The binding site on this target, a large polyvalent protein-associated domain-containing protein from Bacteroidaceae, posed a problem of mixed chemistry. Methionines and aromatic rings lay among charged side chains, so a binder had to cover greasy surface without leaving buried charges unpaired.

Target sequence: MEKILRLQRLGRNYWGNIAYEDKESEKIYFDIEDGHSDNPQLYTSSPSDDIDGEPNFPITTKYEIVNPITKEEKLQEKFRHEYMMLSRLKEDCIGYLTDGDWRYHQVSRIWANDEREHIDEMRRLWNMLPVKPEWLTMEQINEYAARMISTSHTPSPFYTAEI

Starting minibinder, 73 residues: MSLHTIFKVLWKLKKILKMDPEDIDSKKLNKLFKEVKDVIKYFENSDSKMIKYLVDDVKDFSEVLKEEFDRIN

Predicted starting complex, target first:
């Protein structure tokens, strides 16, 4: 007769905690262990149902996650900041190259204020990722490099084997 | 407060800058400026190059937003 909460994983909230919802009560529960545990101690806000609530009170109620994170999602989640940063650096390339878009031009910046370092950081991040993003290939990074970096001499042996 | 918070604040700033000024709710705008201030304060002494880069973005987008809001008024 013991009630078991059936929780829907919603994703990370404002604080970076993973929020879960019991659809029946609409009550929100939080993982404050950064998603490192498959069976975390969950918390709730008193008496709020706010997804961005503070995790004030540990629960003792048993629960089951209806939509558990997959192994692939967990691996990608481990690198979420690198994916986010790489996406931002791509936006910076677009802003750098499209002076005609006033929204990006006003606040565009590049990593280390240097085009070569920006591209090198993009390559570093891309190479770290366990699952390469569908939205960015190394070929595209090389195209950004060709357009953003002066064509002055580049005496790198890493490029001599290419056309 | 975490690195995820910086990305969420940046997303909100970019979204509101794309809106028509007449559609902007002043209460939500004031809340966003408070979140911006909180993010900048929390991370002001960080040694992380990534955090500094993102916080500078938060500052720059918020300044553009303030200028756009002031121009309309």

All structures and changes in binding were predicted, not measured. Each candidate was made from and compared with the parent, the best design up to that point. Substitutions always refer to the binder.

## Candidate 1: F7L, E35R

The F7L, E35R variant was predicted to reduce binding. In the parent, Phe7 on helix 1 rested against target Met84 and Met85, while Glu35 on helix 2 grazed target Tyr14. Leucine may have covered the methionines less well, but the variant could not be placed reliably, leaving the cause uncertain. The starting design remained the parent.

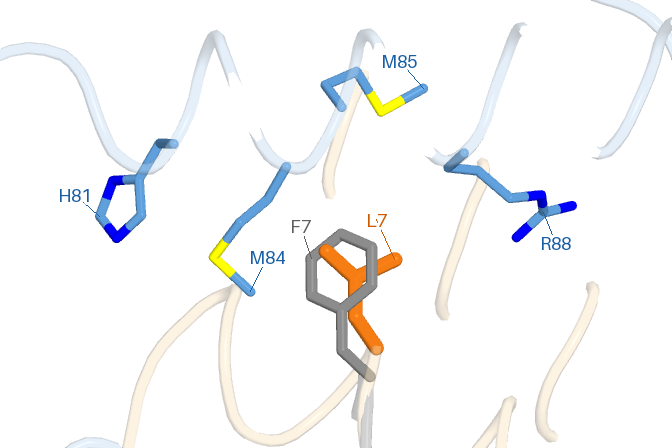
F7L, with the old side chain gray, the new one orange, and target His81, Met84, Met85 and Arg88 blue. Only one of the repeated predictions is pictured each time, with dashes for its possible hydrogen bonds; the text counts only contacts that most of the models share.

## Candidate 2: K8M, K12H, E35K, S62A

The predicted effect of K8M, K12H, E35K and S62A was much stronger binding. None of the old side chains had done more than brush the target. On helix 1, Met8 now lay against target Trp15, and His12 touched that ring while packing against and hydrogen-bonding to target Tyr14. Binder Lys35 also reached Trp15 and formed a salt bridge with target Glu54, whereas Ala62 made no lasting contact.

Enclosing the aromatic pair plausibly explained the gain, although no single substitution could be credited. This candidate became the parent.

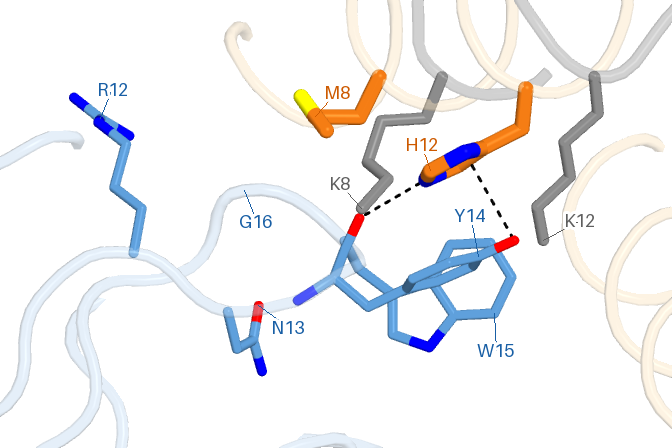
K8M and K12H beside target Arg12, Asn13, Tyr14 and Trp15.

## Candidate 3: H4Y, V9A, Y53H, D56L

Following H4Y, V9A, Y53H and D56L, modelled binding was greatly reduced. Tyr53 on helix 3 had nestled among target Met85, Leu89, Ile110 and Trp111, hydrogen-bonding to Asp92 and the target backbone. The shorter histidine kept only part of the packing. Tyr4 lacked the parent's hydrogen bonds to target Arg12 and His81, Ala9 let go of target Trp15, and Leu56 could not pair with target Arg109. Any of these losses could have contributed, and the set was dropped.

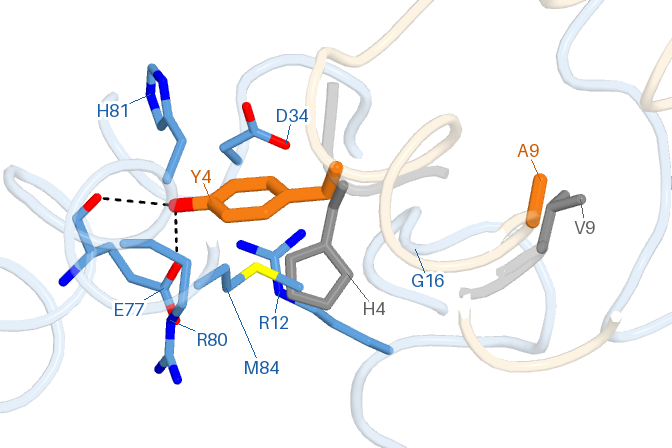
H4Y and V9A with target Arg12, Arg80, His81 and Met84.

## Candidate 4: H4T, D60N

After H4T and D60N, predicted affinity was about the same. Thr4 covered less surface than histidine but hydrogen-bonded to target Asp34 and His81. On helix 3, neutral Asn60 gave up the salt bridge to target Arg109 and the contact with Val107. The effects may have been small or may have cancelled, and the parent stayed.

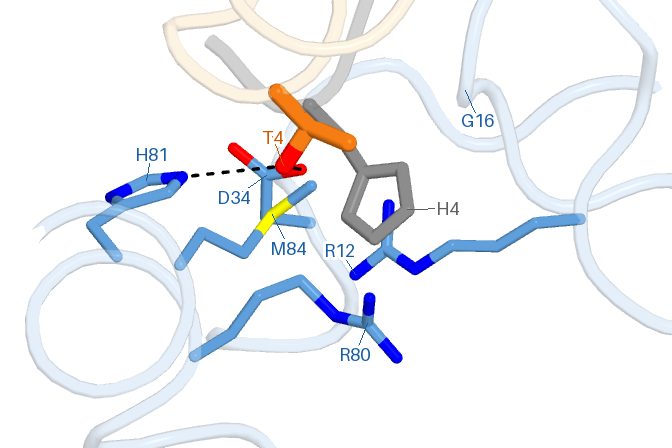
H4T among target Arg12, Asp34, Arg80 and His81.

## Candidate 5: I16L, F61R

The I16L, F61R variant did essentially nothing to computed binding. Neither side chain at binder position 16 engaged the target. Arg61 on helix 3 preserved phenylalanine's contact with target Val107, as arginine's long carbon stem allows, but brought a positive charge near target Arg88. Neither substitution was kept.

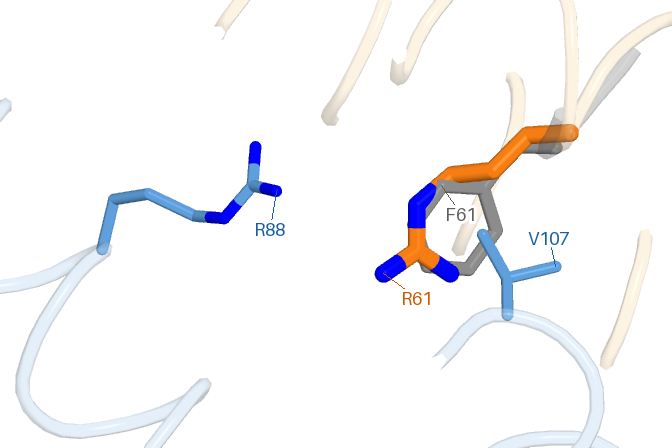
F61R near target Arg88 and Val107.

## Candidate 6: L3T

The expected effect of L3T was neither stronger nor weaker binding. At the start of helix 1, threonine still leaned on target His81, although the backbone hydrogen bond to target Asp34 disappeared. That bond therefore seemed dispensable here. The parent was retained.

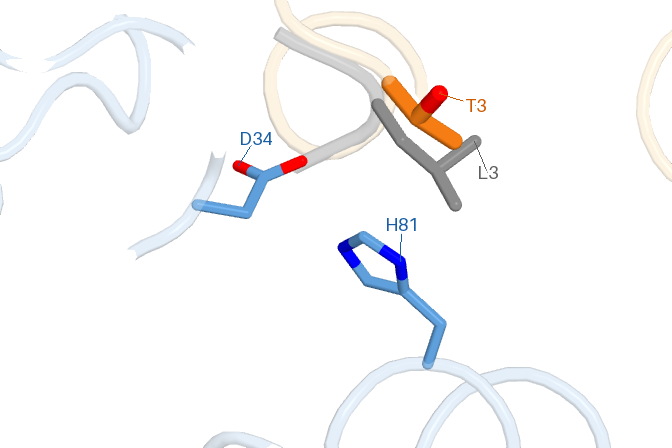
L3T beside target Asp34 and His81.

## Candidate 7: V64I

Following V64I, predicted binding was essentially unaltered. Val64 on helix 3 had skimmed target Gln106 and Val107, and the larger isoleucine settled against Gln106. An extra methyl group against a polar residue probably offered little, and it was not adopted.

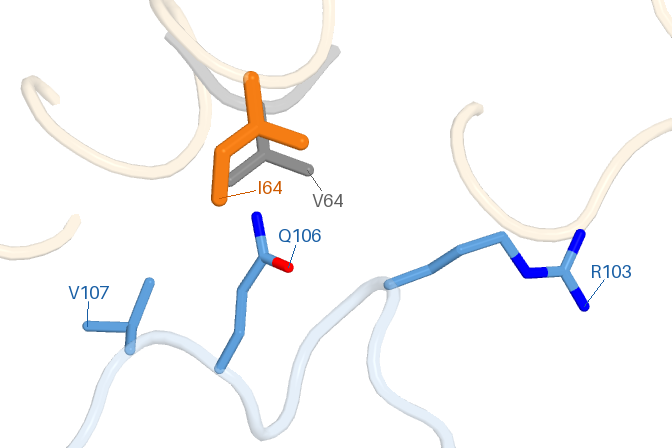
V64I with target Arg103, Gln106 and Val107.

## Candidate 8: F7I, L54I

After F7I and L54I, computed affinity was far lower. Phe7 had contacted target His81 and Met84, but Ile7 reached only Met84. On helix 3, Ile54 nearly lost leucine's contact with target Met85. Isoleucine branches close to the backbone and may have fitted this patch poorly at either position. Both were discarded.

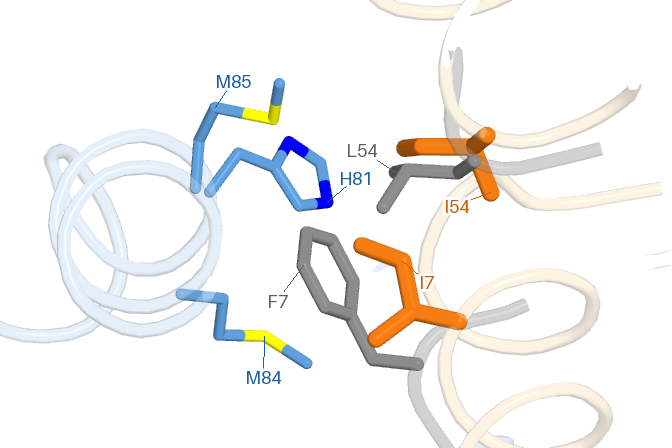
F7I and L54I facing target His81, Met84 and Met85.

## Candidate 9: D60S

The D60S variant made no appreciable difference to modelled binding. Aspartate had touched target Val107 and paired with Arg109, whereas serine only brushed the arginine. Salt bridges compete with hydration, which may explain why this one mattered little. The parent stood.

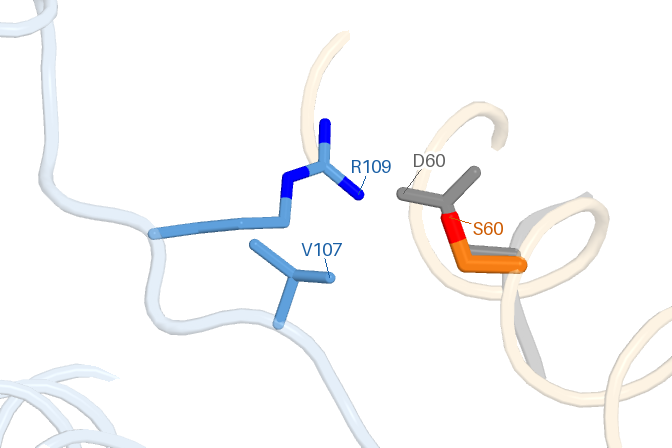
D60S near target Val107 and Arg109.

## Candidate 10: L3Q, D57Y, D60E, F61L

The predicted effect of L3Q, D57Y, D60E and F61L was weaker binding. Asp57 on helix 3 had formed salt bridges with target Arg88 and Arg109; tyrosine replaced them with hydrogen bonds and broader packing. Gln3 loosened from target Asp34 and His81, while Glu60 still paired with target Arg109 and Leu61 still touched target Val107. The added packing perhaps failed to repay the lost charge, and the candidate was set aside.

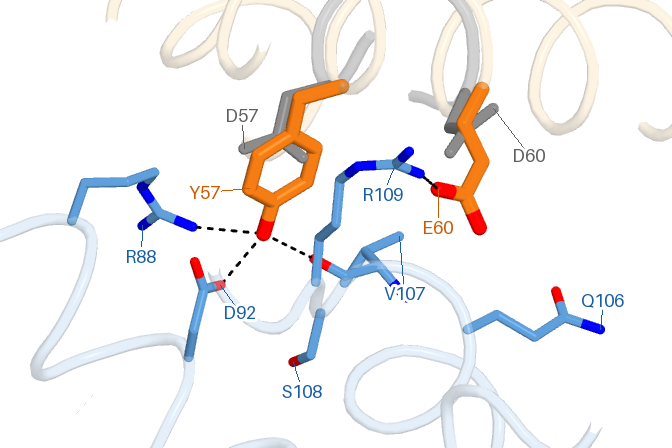
D57Y and D60E with target Arg88, Asp92, Val107 and Arg109.

## Candidate 11: M1S, K49E, Y53F, F61E

Following M1S, K49E, Y53F and F61E, predicted binding was sharply reduced. Phe53 kept much of tyrosine's packing but, lacking the hydroxyl, lost the hydrogen bonds to Asp92 and the backbone of the target. Glu49 and Glu61 withdrew from target Trp111 and Val107, respectively, and binder residue 1 remained marginal. The hydroxyl was a reasonable suspect, but so were carboxylates facing nonpolar groups. None was carried forward.

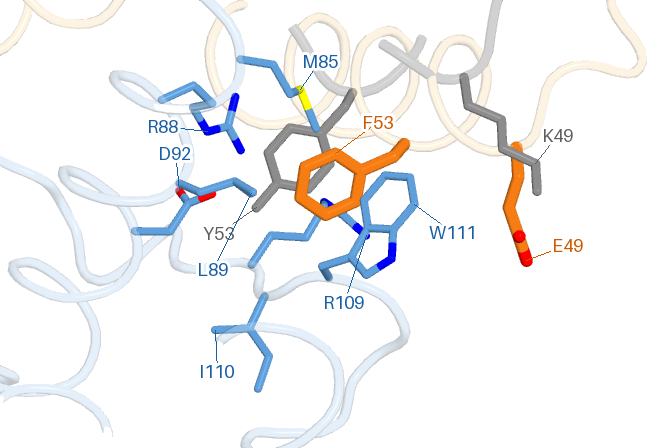
Y53F and K49E with target Met85, Asp92, Arg109 and Trp111.

## Candidate 12: L32F

After L32F, expected affinity was much lower. Leu32 on helix 2 had sat against target Trp15, whereas phenylalanine merely grazed Tyr14. The binder's N-terminus also lost its hold on target Ile32 and Asp34, suggesting that the rigid ring disturbed the wider fit. Leucine stayed.

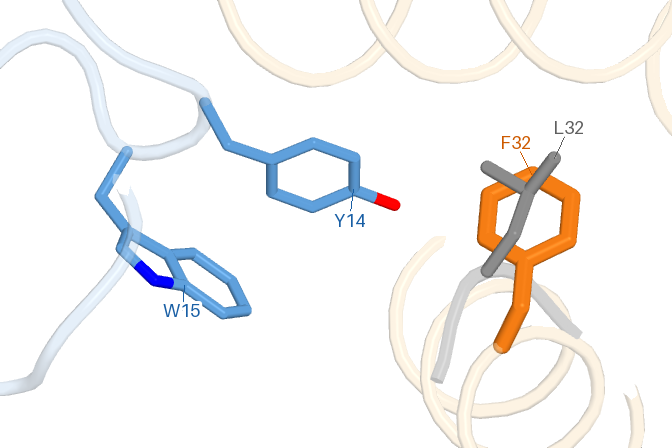
L32F beside target Tyr14 and Trp15.

## Candidate 13: L10T, F61R

The L10T, F61R variant was predicted to improve binding. Leu10 on helix 1 had made no lasting contact, and threonine just reached target Arg88. Arg61 again touched target Val107 near Arg88. Because F61R had been neutral alongside I16L, L10T or the pairing may have been responsible, but the contacts did not explain the gain. This candidate became the parent.

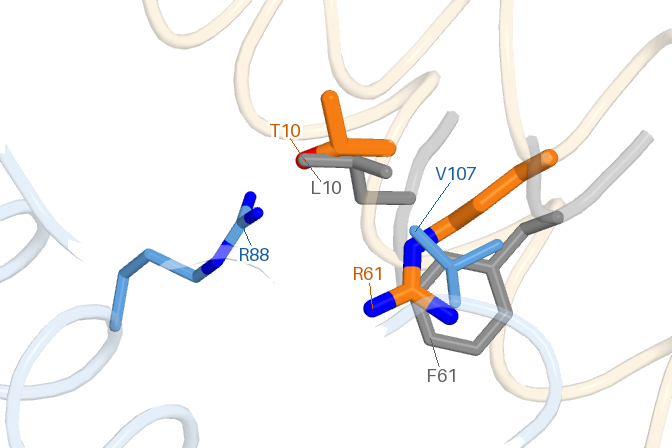
F61R and L10T near target Arg88 and Val107.

## Candidate 14: D57S

The computed effect of D57S was weaker binding. Aspartate's packing and salt bridge with target Arg88 gave way to a hydrogen bond from serine. Together with the tyrosine tried earlier, this suggested that the position preferred a negative charge. Asp57 was retained.

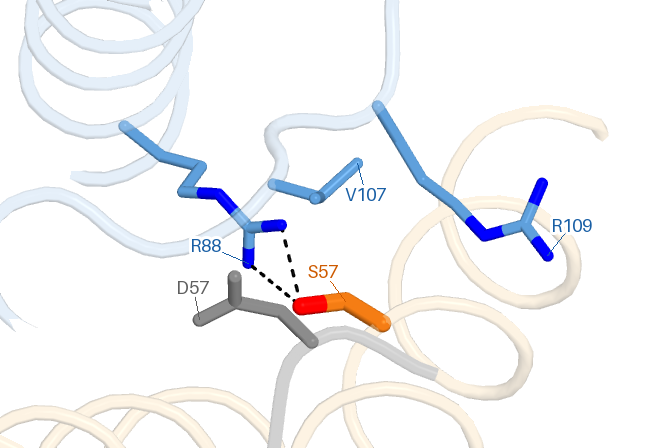
D57S with target Arg88, Val107 and Arg109.

## Candidate 15: K14I, L17V, K35N, D56E

Following K14I, L17V, K35N and D56E, modelled binding was about unchanged. Ile14 exchanged a salt bridge to target Glu91 for packing against it and Arg88. Asn35 lost target Glu54 but kept Trp15, Val17 eased away from target Gln106, and binder residue 56 stayed peripheral. The binder shifted, and new contacts with target Asn13 and Trp15 may have compensated. The parent was kept.

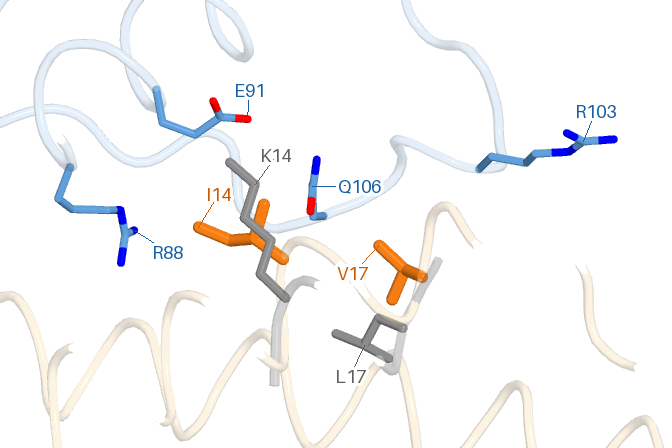
K14I and L17V with target Arg88, Glu91, Arg103 and Gln106.

## Candidate 16: L3F, H12N, L17G, Y53S

After L3F, H12N, L17G and Y53S, predicted affinity was far lower. The old side chains had engaged, respectively, the target's His81, aromatic pair, Gln106 and pocket around Leu89. Serine could hardly fill tyrosine's space, and glycine tends to destabilize helices, but without a dependable model of the complex these remained conjectures. The set was dropped.

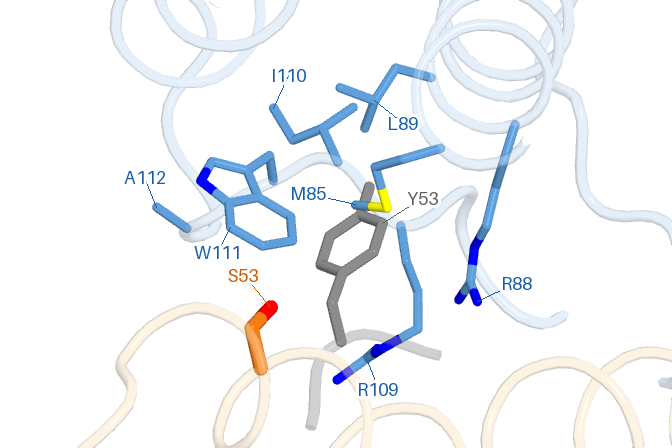
Y53S with target Met85, Leu89, Ile110 and Trp111.

## Candidate 17: H4T

The H4T variant improved predicted binding. Threonine gave up histidine's hydrogen bond to target Arg12 but gained one to Asp34, and bonded to target His81 through both side chain and backbone. Farther away, binder Asp57 and Arg61 gained salt bridges to target Arg109 and Glu91, respectively, so the smaller residue perhaps let the helices seat better. Its earlier neutral result could have reflected the accompanying D60N or the different parent. H4T was kept.

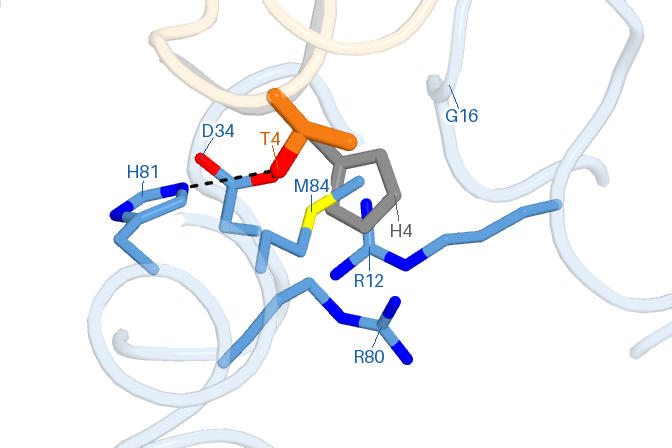
H4T among target Arg12, Asp34, His81 and Met84.

## The final design

Candidate 17 was the best overall, carrying H4T, K8M, L10T, K12H, E35K, F61R and S62A. Its interface was modelled with confidence, and it was predicted to bind far better than the start.

Final sequence: MSLTTIFMVTWHLKKILKMDPEDIDSKKLNKLFKKVKDVIKYFENSDSKMIKYLVDDVKDRAEVLKEEFDRIN

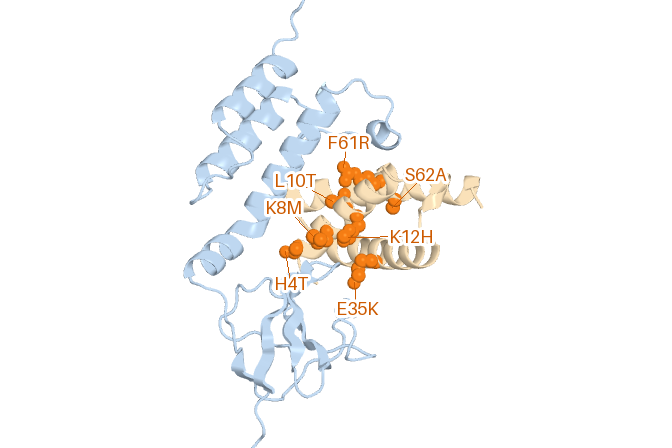
The final complex, with the target pale blue, the binder pale orange and side chains that differ from the start as orange spheres.

## What the target wanted

The predictions favored surrounding target Tyr14 and Trp15 with binder Met8, Val9, His12, Leu32 and Lys35, and covering the target's methionines with Phe7 and Leu54. On helix 3, they favored tyrosine at 53, offering both a ring and a hydroxyl, and an acid at 57 facing the target's arginines. Small, hydrogen-bonding threonine suited binder position 4 in the final setting. Of these preferences, only those at 4, 32 and 57 were tested singly.

Binder positions 3, 60 and 64 tolerated modest changes. The changes to avoid were a bulky ring at 32, loss of charge at 57 and, on the evidence of combined substitutions, aliphatic replacements at 7 or removal of the tyrosine at 53.